# Fitting a minibinder to a glutamyl-tRNA amidotransferase

A lone phenylalanine stands out among the many charged side chains of this site, on a glutamyl-tRNA amidotransferase sequence from the Microgenomates group. The binder facing it is a helical protein of 93 residues. All structures and binding outcomes here are computed, and none has been checked by experiment.

Target sequence: MLKNNLQKQAQDAMRSGDSVRVSTLRLLSSALHNEEIAKQRDLTEEEEVAIIRRQIKQRQEAIEALRFAQDKLTSSSSADLVMRVEKEGQEAEILKKLLPEQMGEAELNEIVNNVVGELGVSEFGRVMGEVMKRVGGKADGKVVVEIVQKRLSTKH

Starting binder: MREELERIVGTYDGLSPGSFLMPLNDFATLYEIAAKIAAKLPKEEAKRLAEELNEKTERAFVMVFSGTDKEIDDALDDLIDIQFEIADALENS

Computed backbone of the complex, before any changes:
């Protein structure tokens, strides 16, 4: 389970003095725990990966907001913002390394085509649900949505 | 069928938009249940509800992966609304 690995990784990061990694892994562990409480069960691997991708997205959005703010500030504030951007980037990279090996676009397109063929004429939700089950966290959901939308809209 | 929709709605209720992490299986389950209900209704009503369900399901998938917290919340509310509309239509048929 990813949760058990996170505790070990956080302990290792504490021993090596990697405070950014400690804080990143602890925030992820808290998010996983909160979701388990809300669902009243252990998370699937797909659910754990979705939480990781959400946290990556949050860091990327924070970087964009900080860069926008940096463009509007005087030099006296800019060093703090640079450090914040750098920290957010480090956190995003730590999170990305927790993701499973990602599928290439060719493999993903093949899965989508197979699902559409197996289901016949299908609605977006049915196709999307089956594709996400098969990819098992090895593909970004945003990318999968785009591929499925294109496949269903350009059938001929 | 109403009881299952109410359970799923209760699962989503209480989650903050900023920490909302809906499992993909829950989306597929909601769609399949509502689509089966829509298929059993009179032809014109079933067509309208099925088209609306498909549109709102697609928007919910898009917003969960790429939207702001508000966009996610709005898309899920719209999806839940069409699920309850379908359940109400079956109760009245």

At the outset, the binder's fourth helix lays Phe61 and Phe65 across a patch formed by target Phe124, Met128, Gly141, Lys142 and Val145. Its second helix faces target Lys39, Glu47 and Arg54. Each design adds mutations to the running best and is compared with it.

## The second and fourth helices

D26K+F61V is predicted to weaken binding. Binder Asp26 pairs with target Lys39, and Phe61 rests against target Phe124 and Met128. The variant cannot be placed reliably, so its contacts are unknown. Either the reversed charge or the smaller hydrophobic side chain could be responsible.

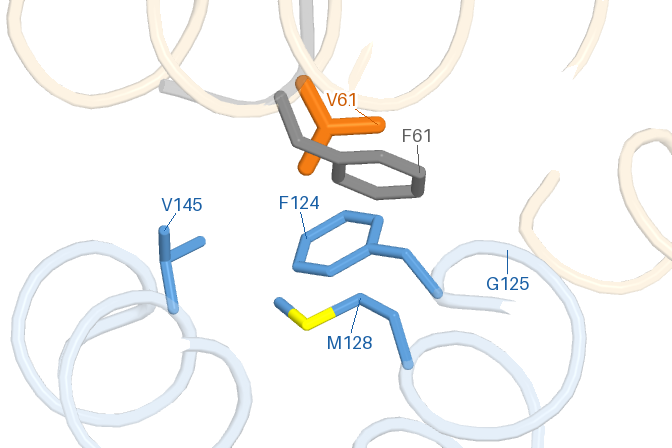
F61V beside target Phe124, Gly125, Met128 and Val145, with the old side chain gray, the new one orange and target residues blue. In every panel, a dashed line is a polar contact in that particular model; the text follows the consensus of the predictions, so the two can differ.

P23D+A35E ranks far better and becomes the running best. Binder Pro23 lay against target Lys39 and Glu47; the aspartate forms salt bridges with Lys39 and Arg41, although Glu47 remains close. On the third helix, binder Glu35 pairs with target Arg126, where alanine made no lasting contact. Charge complementarity probably helps, but the whole binder also shifts: its Met22 replaces Leu24 against target Met132, and its Ser16 and Ser19 gain hydrogen bonds.

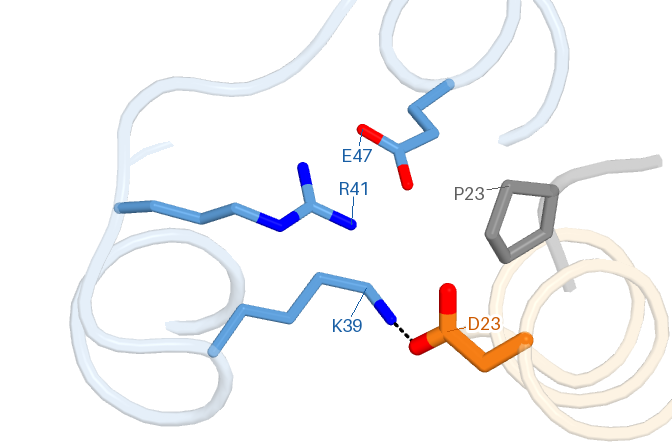
P23D near target Lys39, Arg41 and Glu47, with the old binder superposed on the new pose.

T29L+F65S is predicted to be severely damaging. Binder Thr29 only grazes target Arg126, whereas Phe65 covers target Gly141, Lys142 and Val145. No dependable pose emerges. Replacing a broad ring with a small polar group is the likelier cause, though the two mutations are not separated.

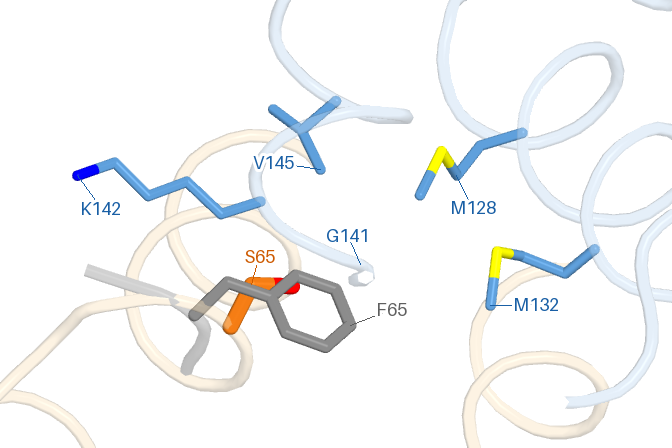
F65S among target Met128, Met132, Gly141, Lys142 and Val145.

With G14F+P17F, computed binding goes down. Binder position 14 stays out of steady contact, and Phe17 leans on target Arg54 as the proline did. Binder Tyr12 gains contact with target Lys39, but the binder loses its Ser16 hydrogen bond and Glu35 salt bridge. Replacing glycine and proline, both of which shape the backbone, may disturb the fit.

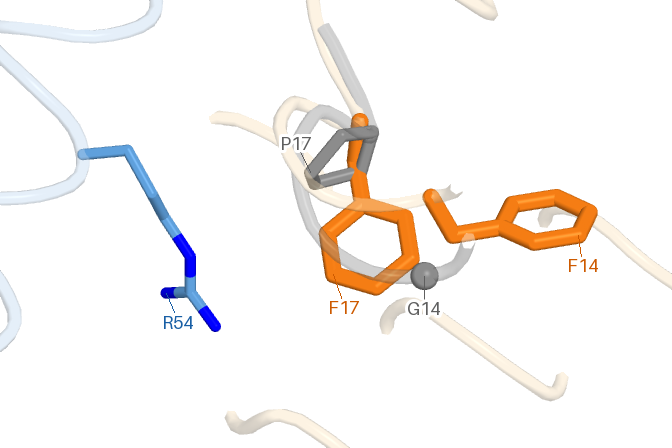
G14F and P17F, shown with target Arg54.

M22T+F65M ranks far worse. Binder Met22 lies along target Gly129, Met132 and Lys133, a span that threonine is probably too short to cover. Methionine at 65 remains hydrophobic but lacks the flat, rigid ring. The variant's placement is too uncertain to show which loss matters.

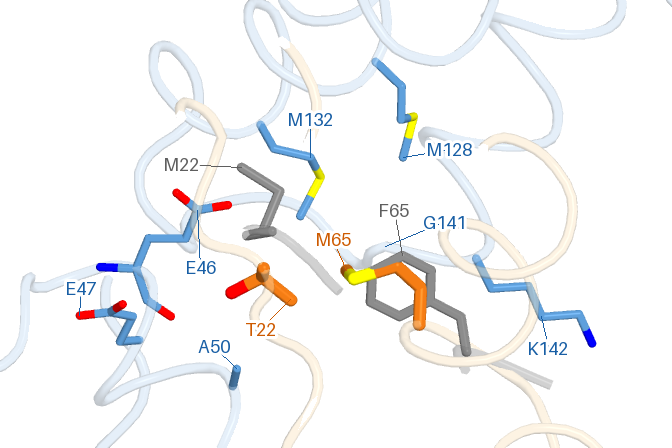
M22T and F65M superposed on the earlier pose, with target Glu46, Glu47, Ala50, Met128, Met132, Gly141 and Lys142.

## The loop before the second helix

S16L+G18Q is predicted to strengthen binding, and both mutations are carried forward. Binder Ser16 offered a hydrogen bond to target Glu35. Leucine bonds to that residue through the backbone and also reaches target Ala50, Ile51 and Arg54. Binder Gln18 meets Ala50, where glycine had no regular contact. Together they appear to fill unused space along this target helix.

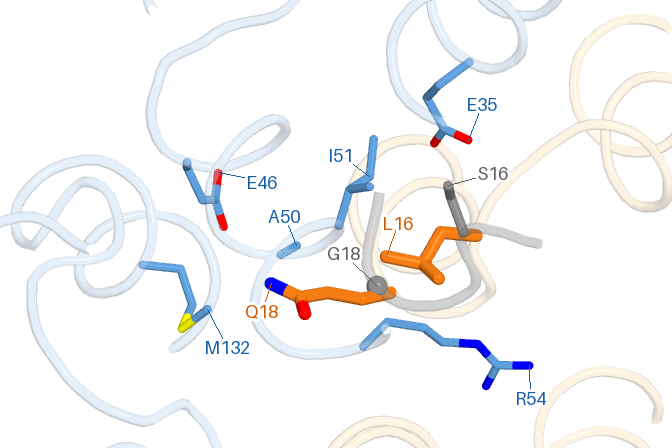
S16L and G18Q with target Glu35, Glu46, Ala50, Ile51, Arg54 and Met132.

Computed binding goes up with L16Q+T29S, which becomes the running best. Binder Gln16 keeps the backbone bond, nestles against target Glu35 and Ile51, and adds a hydrogen bond to Arg54. A neutral amide plausibly suits a spot flanked by opposite charges. Binder Ser29 remains at the fringe of target Arg126, while Phe65 gains contact with target Met128, so the credit cannot go to Gln16 alone.

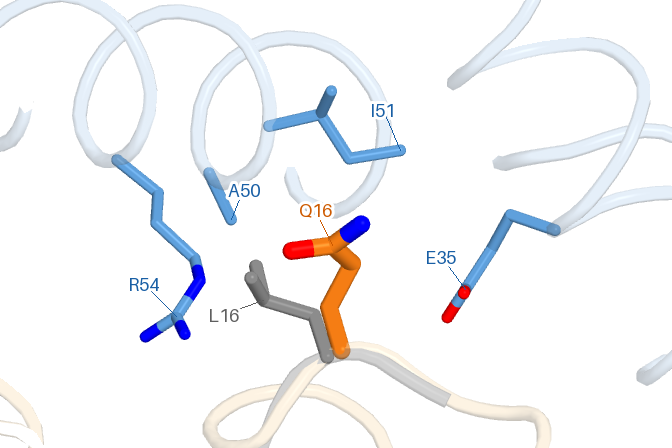
L16Q beside target Glu35, Ala50, Ile51 and Arg54.

Y12R+Q16S leaves the ranking about the same and is not kept. Neither residue at binder position 12 engages the target consistently. Ser16 retains only the backbone bond to target Glu35, and the binder's Asp69 loses its salt bridge to target Arg54. These losses do not explain the level result, but they suggest that glutamine's extra contacts are dispensable here.

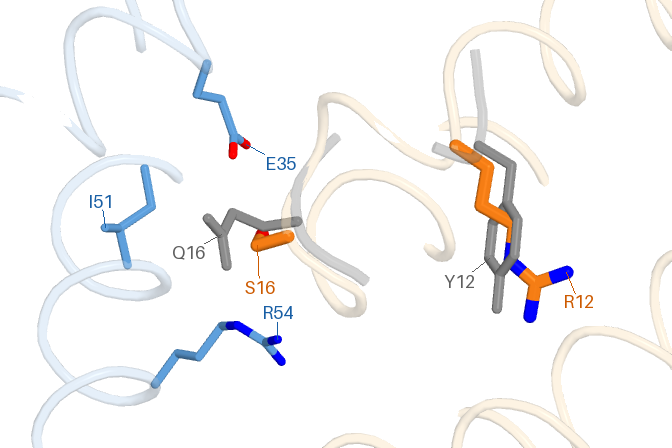
Y12R and Q16S, shown with target Glu35, Ile51 and Arg54.

## Along the second helix

D23E+N25E is predicted to weaken binding greatly. Binder Glu23 preserves the salt bridge to target Lys39. Binder Asn25, however, sat against target Gly125 and hydrogen-bonded to its backbone, whereas glutamate merely brushes Lys133. Binder Leu15 and Met22 also lose contacts. A short amide may fit this close approach better than a longer acid, although the extra length at 23 could contribute.

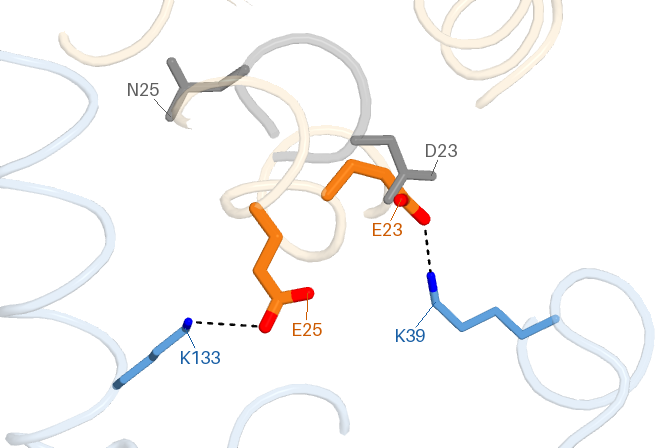
D23E and N25E near target Lys39 and Lys133, with the old binder superposed on the new pose.

M22Y+I72L is predicted to be tolerated, without displacing the running best. Binder Tyr22 keeps methionine's contact with target Met132 and trades those with Gly129 and Lys133 for a hydrogen bond to Glu46. Binder position 72 stays marginal, near target Arg54. The new bond may offset those lost by binder Gln16 and Ser19.

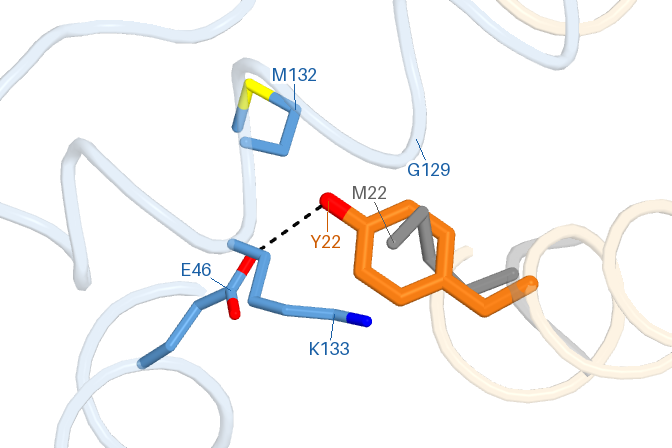
M22Y among target Glu46, Gly129, Met132 and Lys133.

Computed binding drops sharply with S19Y+F61M. Binder Ser19 hydrogen-bonded to target Glu35 and Lys39; the bulky tyrosine lies against Glu47 and Ala50 instead, and binder Leu15 leaves its usual seat. Binder Met61 still touches target Phe124 and Met128. The lost polar bonds offer the more visible explanation, but methionine may also fit less snugly than a ring.

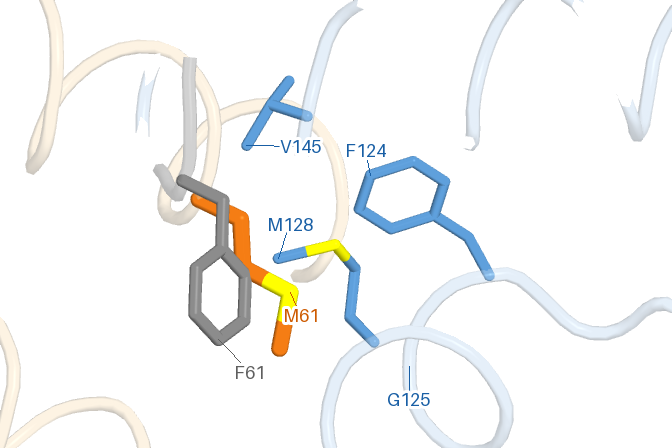
F61M beside target Phe124, Gly125, Met128 and Val145.

## The loop and the region around the fourth helix

Q16R+S66Q ranks worse. Binder Arg16 forms a salt bridge with target Glu35 but gives up the backbone bond and the contacts with Ile51 and Arg54, perhaps repelled by the latter. Binder Leu15 moves off target Glu35, Ala38 and Lys39, while Gln66 touches target Lys142 as serine did. A new salt bridge need not improve the interface as a whole.

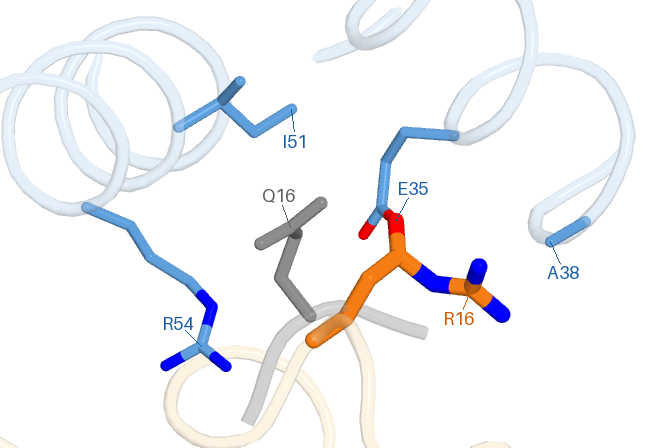
Q16R with target Glu35, Ala38, Ile51 and Arg54.

L15G+S29E makes little difference to computed binding, and the running best stands. Glycine surrenders binder Leu15's contacts with target Glu35, Ala38 and Lys39 but makes a backbone hydrogen bond to Arg54. Binder Glu29 still only skims target Arg126. Binder Gln16 loses its hydrogen bonds, while Gln18, Ser19 and Asp23 find partners in target Glu46, Glu47 and Arg41, respectively, which may compensate.

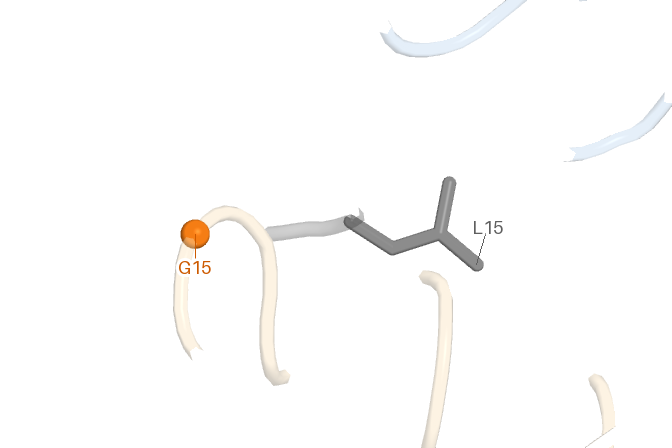
L15G with the old binder superposed on the new pose and no target residue near enough to draw.

Q16M+D69R is predicted to be highly damaging. Binder Met16 holds none of glutamine's contacts, and Arg69, on the fifth helix, loses aspartate's salt bridge to target Arg54. Binder Pro17 also leaves Arg54. Since that bridge disappears harmlessly in Y12R+Q16S, repulsion between the arginines or dislodging of the loop is a likelier cause than its absence alone.

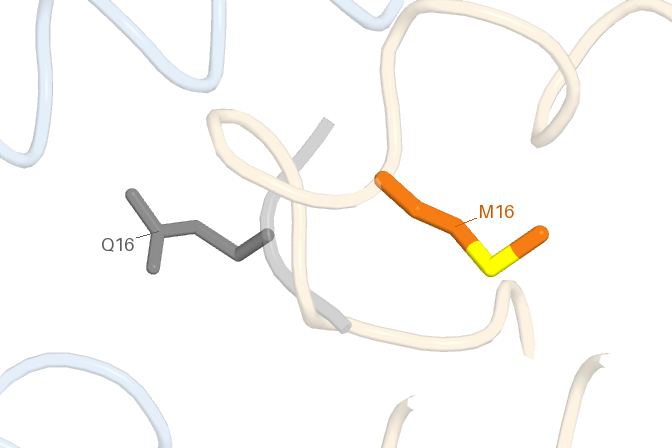
Q16M with the old binder superposed on the new pose and no target residue within drawing range.

E58N+F65I ranks far worse. Binder Glu58 rests on target Phe124 and hydrogen-bonds to Gln149, which the shorter asparagine may not reach. Branched isoleucine is unlikely to reproduce Phe65's coverage from target Met128 and Met132 across to Val145. These remain inferences, since the variant yields no trustworthy pose.

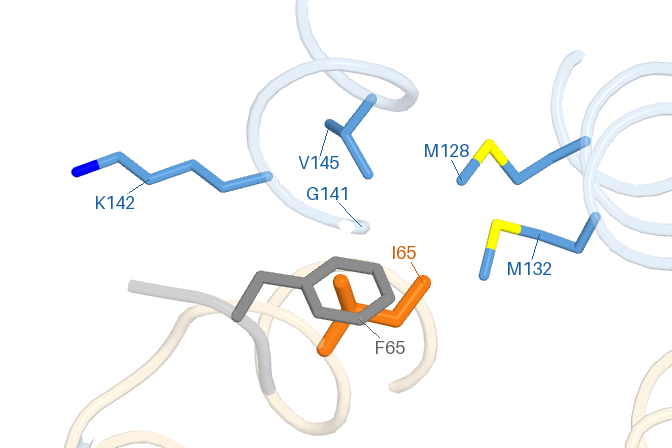
F65I among target Met128, Met132, Gly141, Lys142 and Val145.

## What the target asks of a binder

The best design overall carries S16Q+G18Q+P23D+T29S+A35E. It ranks far better than the start, and its interface is predicted with confidence.

Final binder: MREELERIVGTYDGLQPQSFLMDLNDFASLYEIAEKIAAKLPKEEAKRLAEELNEKTERAFVMVFSGTDKEIDDALDDLIDIQFEIADALENS

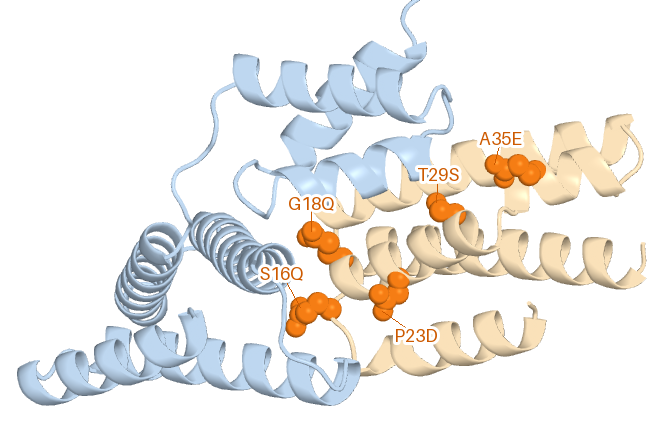
The final complex, with the target pale blue, the binder pale orange and the side chains that differ from the start as orange spheres.

The predictions favor phenylalanines at binder positions 61 and 65, covering the target patch around Phe124, Met128 and Val145. Every design replacing either ranks worse, although each also carries another mutation. Nearby, binder Asn25 and Asn54 bond to the target backbone, and Glu58 to target Gln149.

Around this patch they favor acids: binder Asp23, Asp26, Glu35 and Asp69 face target Lys39, Lys133, Arg126 and Arg54, respectively. Position 22 appears to need a large side chain, methionine or tyrosine, against target Met132. Small, polar Ser19 suits target Glu35 and Lys39. Glutamine serves well at 16 and 18, with serine tolerated at 16, while positions 12, 15, 29 and 72 seem more forgiving.

The changes to avoid, judging from these paired mutations, are removing either aromatic ring, reversing the acids, adding bulk at 14, 17 or 19, placing arginine or methionine at 16, and lengthening residues 23 and 25 together.